# A nanobody against a dinitrogenase iron-molybdenum cofactor biosynthesis protein

The target is a dinitrogenase iron-molybdenum cofactor biosynthesis protein from Methanomicrobiales, possibly one domain of it.

Target sequence: MRICITSKGTDPQDPVEERFGRSPYFLIIDQKTGKWTAVTNPVAADVGGVGPRAAQLLVDNDVSVVITGNVGGNARTALESAGIDVFLVREAATAASAYELYQKGSLQPLF

Starting nanobody, numbered sequentially along its chain: QVQLVESGGGLVQAGGSLRLSCVVSGSISGIGITGWYRQAPGKQRELVAAILTNGGTFYVDSVKGRFTISKDNAKKTVYLQMNSLKPEDTADYFCNLFGAVNDIKDVWGQGTQVTVSS

A model of the two together, with the target as the first chain:
């Protein structure tokens, strides 16, 4: 299973980015291998269609879970329709710590 | 190269229906998000509906329940079924492919005009 955390940087120790669609990076961990991959989000500065386009980027990367601070209504609809589960994080400083909270069952699902 | 050709626009009375088609030509069909955008005179182009490669869909609130986006992968065609049309739906409608394929950012069709008379 591949899990995305929205991040301000390319390293798992970089800060979580609270916004989903305009996050500069998606950090993806493969639970099977434990390996992190950083994906630059090319739509972060787009004027429209950001949420659904960001959801498509996660589909392209075989992501089934996203961990983020908030999700706009358009992005929520796209993620839900794409079958991607969303967990909200408020107290994690880094992508790595957000992932640990997810593994412990400590994050709230958005839907 | 990838090309998008829209069709199905026209003049229709309020309450009527139209079905827009977007034919995708080229080798990369089905590997990106396809969306319908519209632009009314004097307004910015806005997203109306989108369909993801895995079948997930999105609609702007003003068209929910009235418009349905779908695709036929065999025909490389994306459709927008527009029911219960209102004068406010009058616009140029553009098909867009935002590719996850390397070297493709945005591909736009030429547009098809939809005019809804009262």
């Amino acid at each position: 299973m591949r899990i995305c955390i929205t991040s301000k940087g390319t390293d798992p120790q970089d800060p979580v980015e609270e916004r989903f669609g305009r996050s500069p990076y998606f950090l993806i961990i493969d639970q099977k291998t434990g390996k992190w991959t950083a994906v630059t989000n090319p739509v972060a500065a787009d004027v429209g269609g950001v949420g659904p386009r960001a959801a498509q980027l996660l589909v392209d990367n075989d992501v089934s879970v996203v961990i983020t601070g908030n999700v706009g209504g358009n992005a929520r609809t796209a993620l839900e329709s794409a079958g991607i589960d969303v967990f909200l994080v408020r107290e994690a400083a880094t992508a790595a710590s957000a992932y640990e909270l997810y593994q412990k069952g400590s994050l709230q699902p958005l839907f | 190269q990838v090309q998008l050709v829209e069709s199905g626009g026209g003049l229709v009375q309020a309450g009527g229906s139209l079905r827009l088609s977007c034919v995708v030509s080229g080798s990369i069909s089905g590997i990106g998000i396809t969306g319908w955008y519209r632009q009314a005179p004097g307004k910015q182009r806005e997203l109306v509906a989108a369909i993801l490669t895995n079948g997930g869909t999105f609609y702007v609130d003003s068209v929910k329940g009235r418009f349905t986006i779908s695709k036929d992968n065999a025909k490389k065609t994306v459709y927008l079924q527009m029911n219960s049309l209102k004068p406010e739906d009058t616009a140029d409608y553009f098909c867009n492919l935002f590719g996850a394929v390397n070297d493709i950012k945005d591909v736009w069709g030429q547009g098809t005009q939809v005019t809804v008379s009262s």

Every structure here is a computed model, and every binding outcome is predicted from those models rather than measured.

## I33→F and V101→K

The first candidate combines I33→F in CDR1 with V101→K in CDR3, and predicted binding is stronger. F33 meets the same target residues as isoleucine, P52, R53 and Q56, perhaps covering them more fully with its ring. K101 grazes target D60, whereas valine has no lasting contact. Neither mutation can be credited alone, and both enter the working design, the best so far.

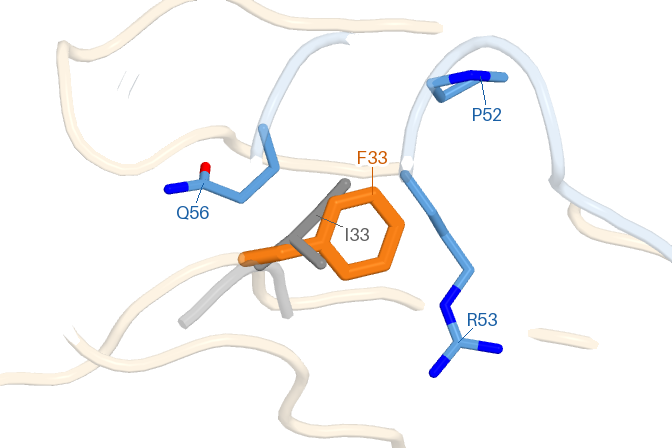
I33→F beside target P52, R53 and Q56, with the old side chain gray, the new one orange and target residues blue. Here and below, any dashes link polar atoms that lie close in one sampled model; the description keeps to bonds found in a majority of the models.

## L52→T and D106→R

With L52→T in CDR2 and D106→R in CDR3, predicted binding is far weaker, and the complex cannot be modeled reliably. In the working design, L52 rests against target A55 and Q56, and D106 forms a salt bridge with target R53. Threonine offers less nonpolar surface, and arginine would bring like charges together; either could be responsible.

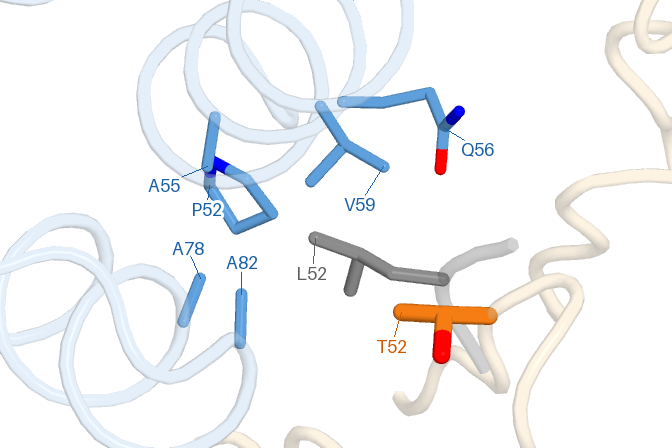
L52→T, laid onto the earlier design's pose, among target P52, A55, Q56, V59, A78 and A82.

## N54→M and A100→N

N54→M in CDR2 with A100→N in CDR3 is predicted to be deleterious. N54 touches target V59 and A82 and hydrogen-bonds to the A82 backbone; methionine retains only the packing against A82. The candidate gains a bond from its N100 backbone to target D60 and a salt bridge from K101 to target D62, but these apparently do not compensate.

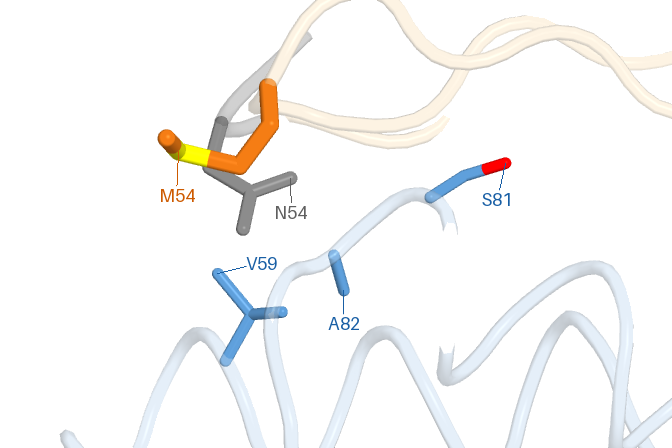
N54→M near target V59, S81 and A82.

## N54→Y

On its own, N54→Y is expected to give a weaker binder. Tyrosine still touches target V59 but loses the bond to the A82 backbone. Elsewhere in CDR2, L52 leaves target A55 and Q56, and the T57 backbone loses its bond to target S81. The bulky ring may unsettle the whole loop.

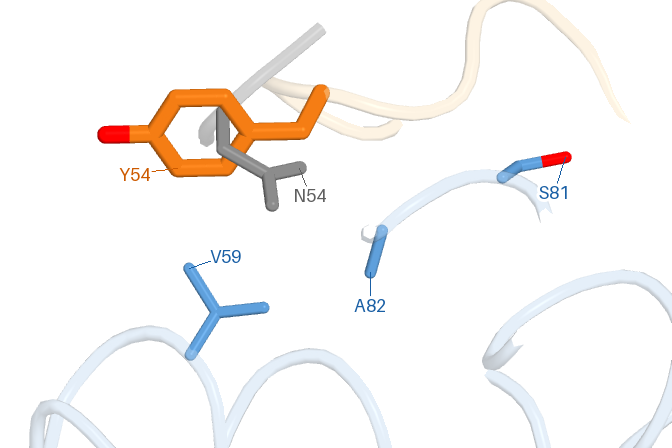
N54→Y with target V59, S81 and A82.

## G32→Y and G56→Q

The candidate carrying G32→Y in CDR1 and G56→Q in CDR2 is inferior by the score. Both glycines only brush the target. Y32 finds no stable partner, while the binder's new Q56 lies against target S81. Despite some new contacts nearby, L52 loses target A55 and Q56, and N54 stops packing against target A82. One or both glycines may permit a loop shape that larger residues disturb.

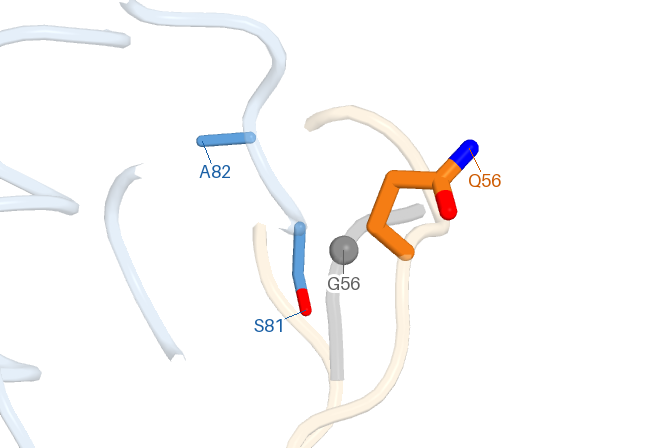
G56→Q beside target S81 and A82.

## N54→D and F98→I

Together, N54→D and F98→I are predicted to be strongly deleterious, and no dependable binding mode emerges. The working design uses N54 to bond to the backbone of target A82, and F98 in CDR3 to cover target V43, R53 and L57. Losing an amide donor or an aromatic face could each be costly, and this pair cannot separate them.

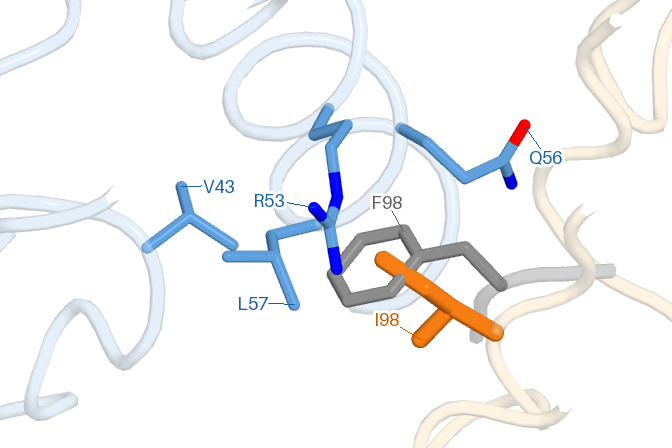
F98→I among target V43, R53, Q56 and L57.

## G32→N and F58→R

Predicted binding is much weaker after G32→N and F58→R, and the nanobody's placement becomes uncertain. G32 only skims target Q56, but F58 in CDR2 lies across target P52, N74 and T77. A flexible, charged arginine is plausibly a poor substitute for that ring, although the glycine mutation may contribute.

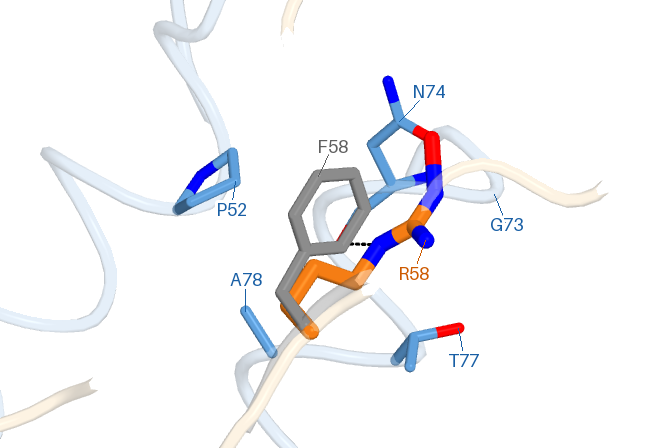
F58→R near target P52, G73, N74, T77 and A78.

## I31→L

The CDR1 mutation I31→L is predicted to be beneficial and joins the working design. Neither isoleucine nor leucine touches the target consistently here, so their contacts do not explain the gain. An indirect effect on loop shape is possible.

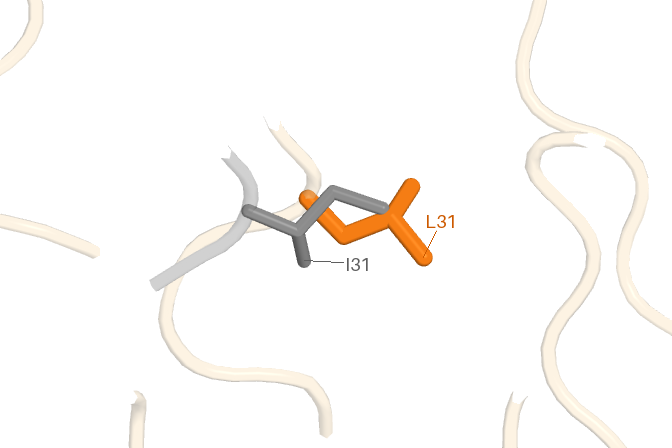
I31→L, with no target residue close enough to be drawn.

## F33→Y and D106→E

F33→Y with D106→E gives a candidate expected to be a weaker binder. Y33 keeps the contacts with target P52, R53 and Q56, and E106 keeps the salt bridge to target R53, leaving the decline unexplained. The added hydroxyl or the longer acid may fit less well even with the same partners.

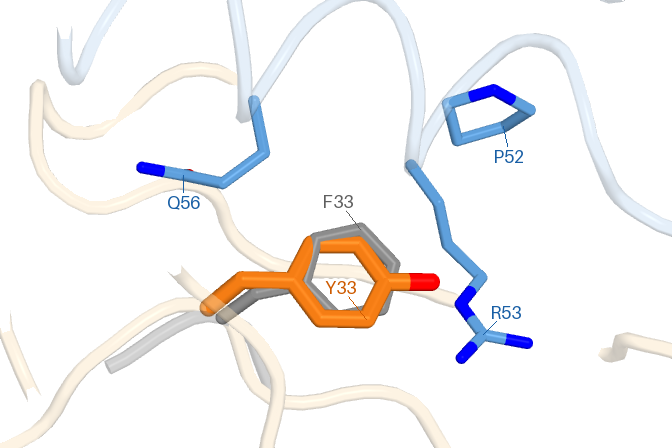
F33→Y against target P52, R53 and Q56.

## L52→A and F98→L

Combining L52→A with F98→L makes predicted binding far weaker, with no trustworthy model of the complex. Both mutations shrink nonpolar side chains: L52 normally meets target A55 and Q56, while F98 at this stage spans target V43, R53, Q56 and L57. Trimming both probably leaves too little surface against this target helix.

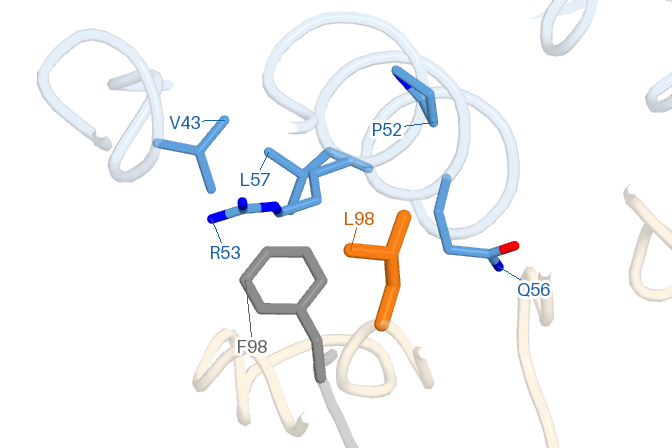
F98→L with target V43, P52, R53, Q56 and L57.

## F98→L and G99→S

Paired instead with G99→S, F98→L is inferior by the score. Leucine retains only target R53 from the patch that phenylalanine covers. S99 loses glycine's light touch on target D60, and the backbone of binder A100 no longer bonds to that residue. Reduced packing, a shifted CDR3 or both may account for the result.

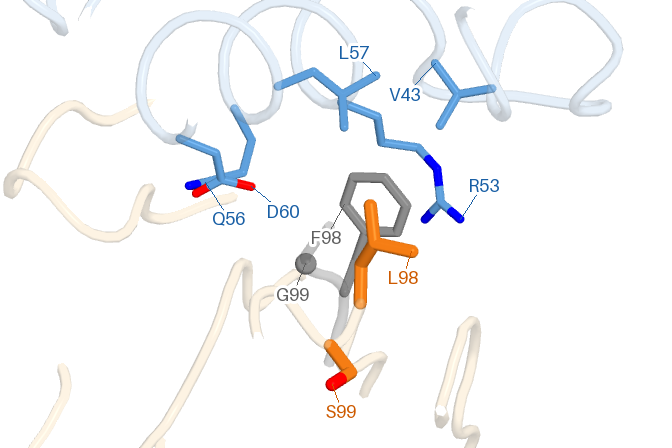
F98→L and G99→S beside target V43, R53, Q56, L57 and D60.

## K101→N

K101→N is predicted to be neutral, and the working design keeps lysine. By now K101 lies against target D60 and hydrogen-bonds to its backbone, whereas asparagine makes no persistent contact. These lysine interactions therefore seem to contribute little, perhaps because water competes well for them.

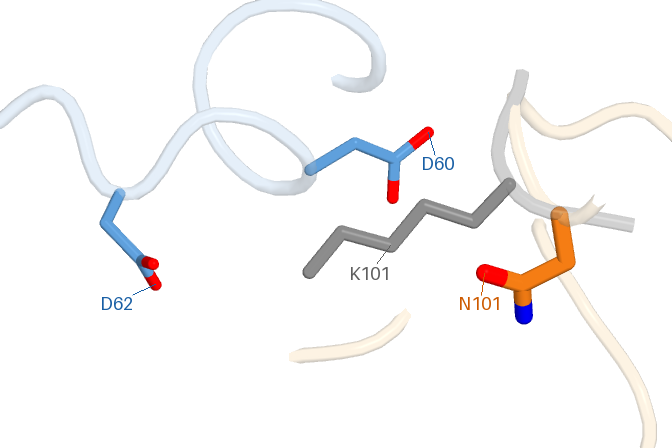
K101→N near target D60 and D62.

## L52→F and T53→S

The adjacent CDR2 mutations L52→F and T53→S are superior by the score, and both are carried forward. Leucine reaches target A55 and Q56; phenylalanine adds target P52, A78, S81 and A82, bridging two helical segments. The small alanine side chains plausibly leave room for a ring. S53 gives up threonine's packing on target Q56 but preserves both backbone and side-chain hydrogen bonds to it. The ring's wider reach is an attractive explanation, though neither mutation is tested alone.

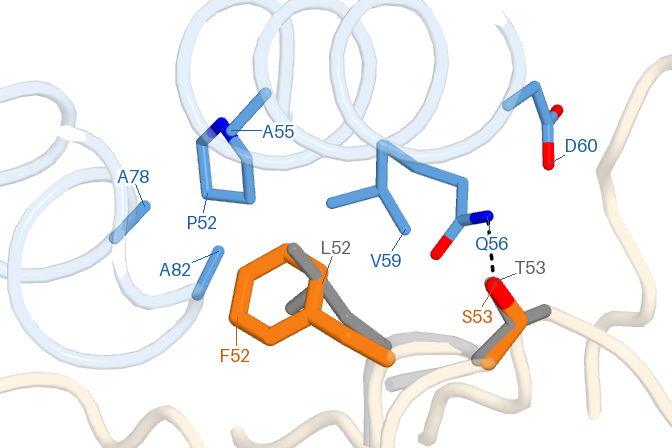
L52→F and T53→S among target P52, A55, Q56, V59, D60, A78 and A82.

## N54→D

As a single mutation, N54→D is predicted to be strongly deleterious. Asparagine contacts target V59 and bonds to the A82 backbone, while aspartate scarcely reaches either. The two are similar in size, but charged aspartate cannot donate a hydrogen bond to a backbone carbonyl. Methionine and tyrosine also lose this bond, which suggests that a precisely placed donor matters here.

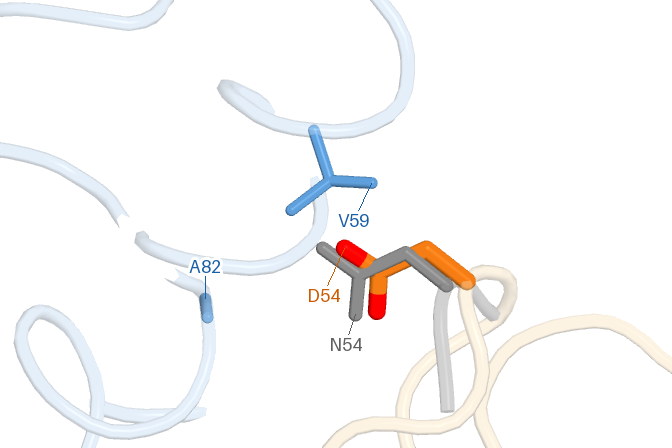
N54→D beside target V59 and A82.

## F52→N and F98→G

A candidate with F52→N and F98→G is expected to be a far weaker binder, and its position on the target is unresolved. It lacks both the ring between target A55 and A78 and the ring over target V43, R53, Q56 and L57. A small amide and a glycine presumably cannot replace so much packing surface.

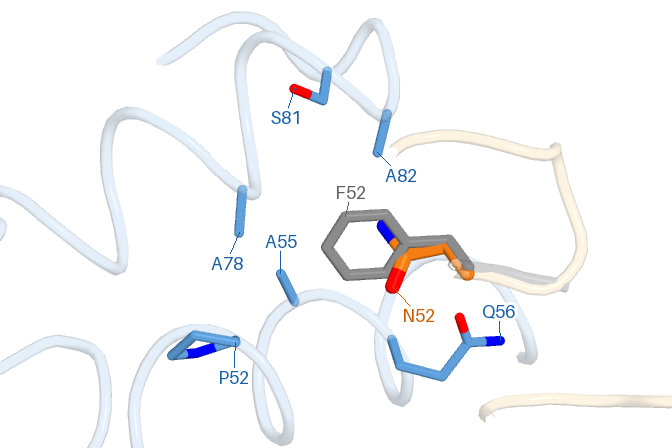
F52→N with target P52, A55, Q56, A78, S81 and A82.

## F52→D

F52→D alone leaves predicted binding much weaker and yields no reliable complex. Phenylalanine occupies a largely nonpolar patch that includes target P52, A55, A78 and A82. Aspartate would cover less of it and bring a charge that is costly to bury, consistent with a preference for a large hydrophobic residue.

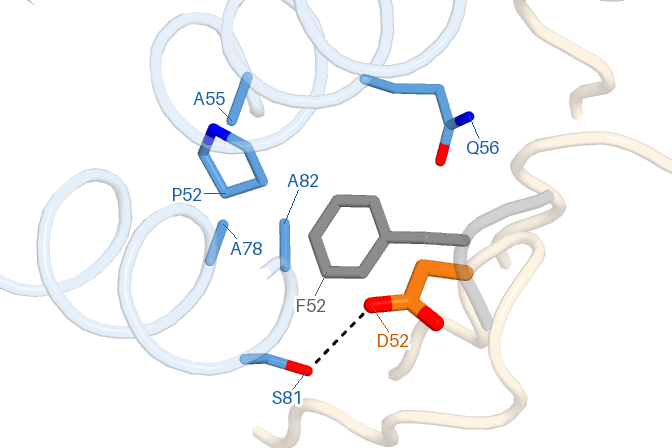
F52→D among target P52, A55, Q56, A78, S81 and A82.

## F33→W and T57→Y

Predicted binding is essentially unchanged by F33→W with T57→Y, so neither is adopted. W33 keeps target P52, R53 and Q56, although binder F52 loses target P52 and framework L47 loses target G49. Binder position 57 bonds to target S81 through its backbone both before and after, which may explain why a different side chain is tolerated.

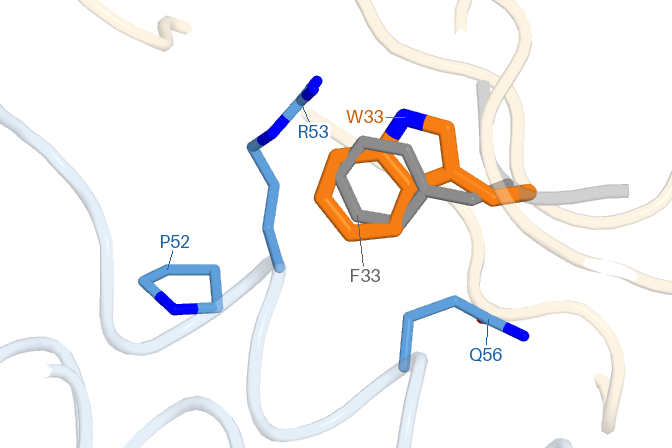
F33→W against target P52, R53 and Q56.

## S53→H and F98→V

S53→H with F98→V is far inferior by the score, and modeling finds no convincing arrangement. Histidine may be too bulky to preserve serine's bonds to target Q56, and valine is probably too short to span target V43, R53, Q56 and L57. Every candidate that replaces F98 fares worse, although each also carries a second mutation.

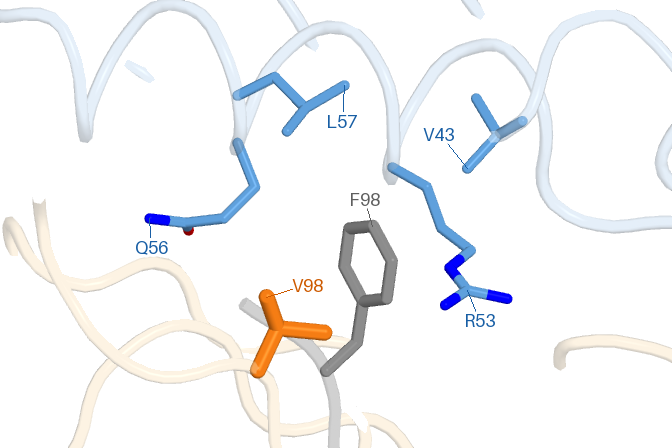
F98→V near target V43, R53, Q56 and L57.

## F58→Y and N96→P

The pairing of F58→Y with N96→P is predicted to be strongly deleterious. Y58 still lies on target P52, T77 and A78, and now hydrogen-bonds to target N74. In CDR3, proline loses asparagine's bond to target R53, and nearby F98 parts from target V43 and Q56. Proline's constraint on the backbone seems the likelier cause, but tyrosine cannot be excluded.

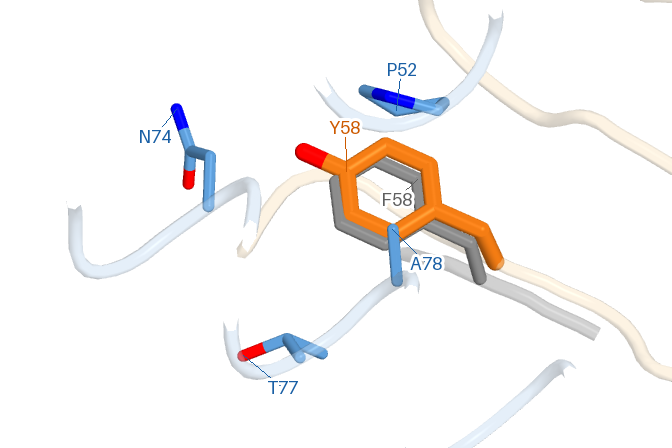
F58→Y beside target P52, N74, T77 and A78.

## The final design

The best design overall carries I31→L, I33→F, L52→F, T53→S and V101→K, and its predicted binding is far stronger than that of the starting nanobody.

Final sequence: QVQLVESGGGLVQAGGSLRLSCVVSGSISGLGFTGWYRQAPGKQRELVAAIFSNGGTFYVDSVKGRFTISKDNAKKTVYLQMNSLKPEDTADYFCNLFGAKNDIKDVWGQGTQVTVSS

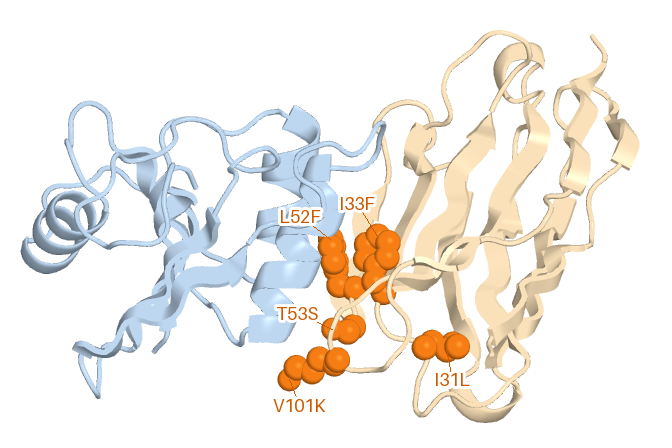
The whole final complex, with the target pale blue, the binder pale orange and side chains that differ from the start as orange spheres.

## What the target wants from a binder

The predictions favor aromatic side chains around the target helix bearing P52, R53 and Q56. Phenylalanine at binder position 52 bridges toward target A78 and A82, with F33, F58 and F98 covering neighboring surface. Tryptophan appears tolerated at position 33.

Among polar contacts, they favor an asparagine at binder position 54 to bond with the backbone of target A82. The best model also has a small hydroxyl residue at position 53 for target Q56, and surrounds target R53 with hydrogen bonds from Y37 and N96 and a salt bridge from D106. Side-chain identity seems less important at binder positions 57 and 101, while leucine is preferred to isoleucine at 31 for reasons the contacts do not reveal.

The predictions argue most directly against aspartate at binder position 52 or 54 and tyrosine at 54. On the less certain evidence of paired mutations, they also disfavor shrinking F98, placing arginine at 58 or 106, introducing proline at 96, and enlarging the glycines at 32 and 56.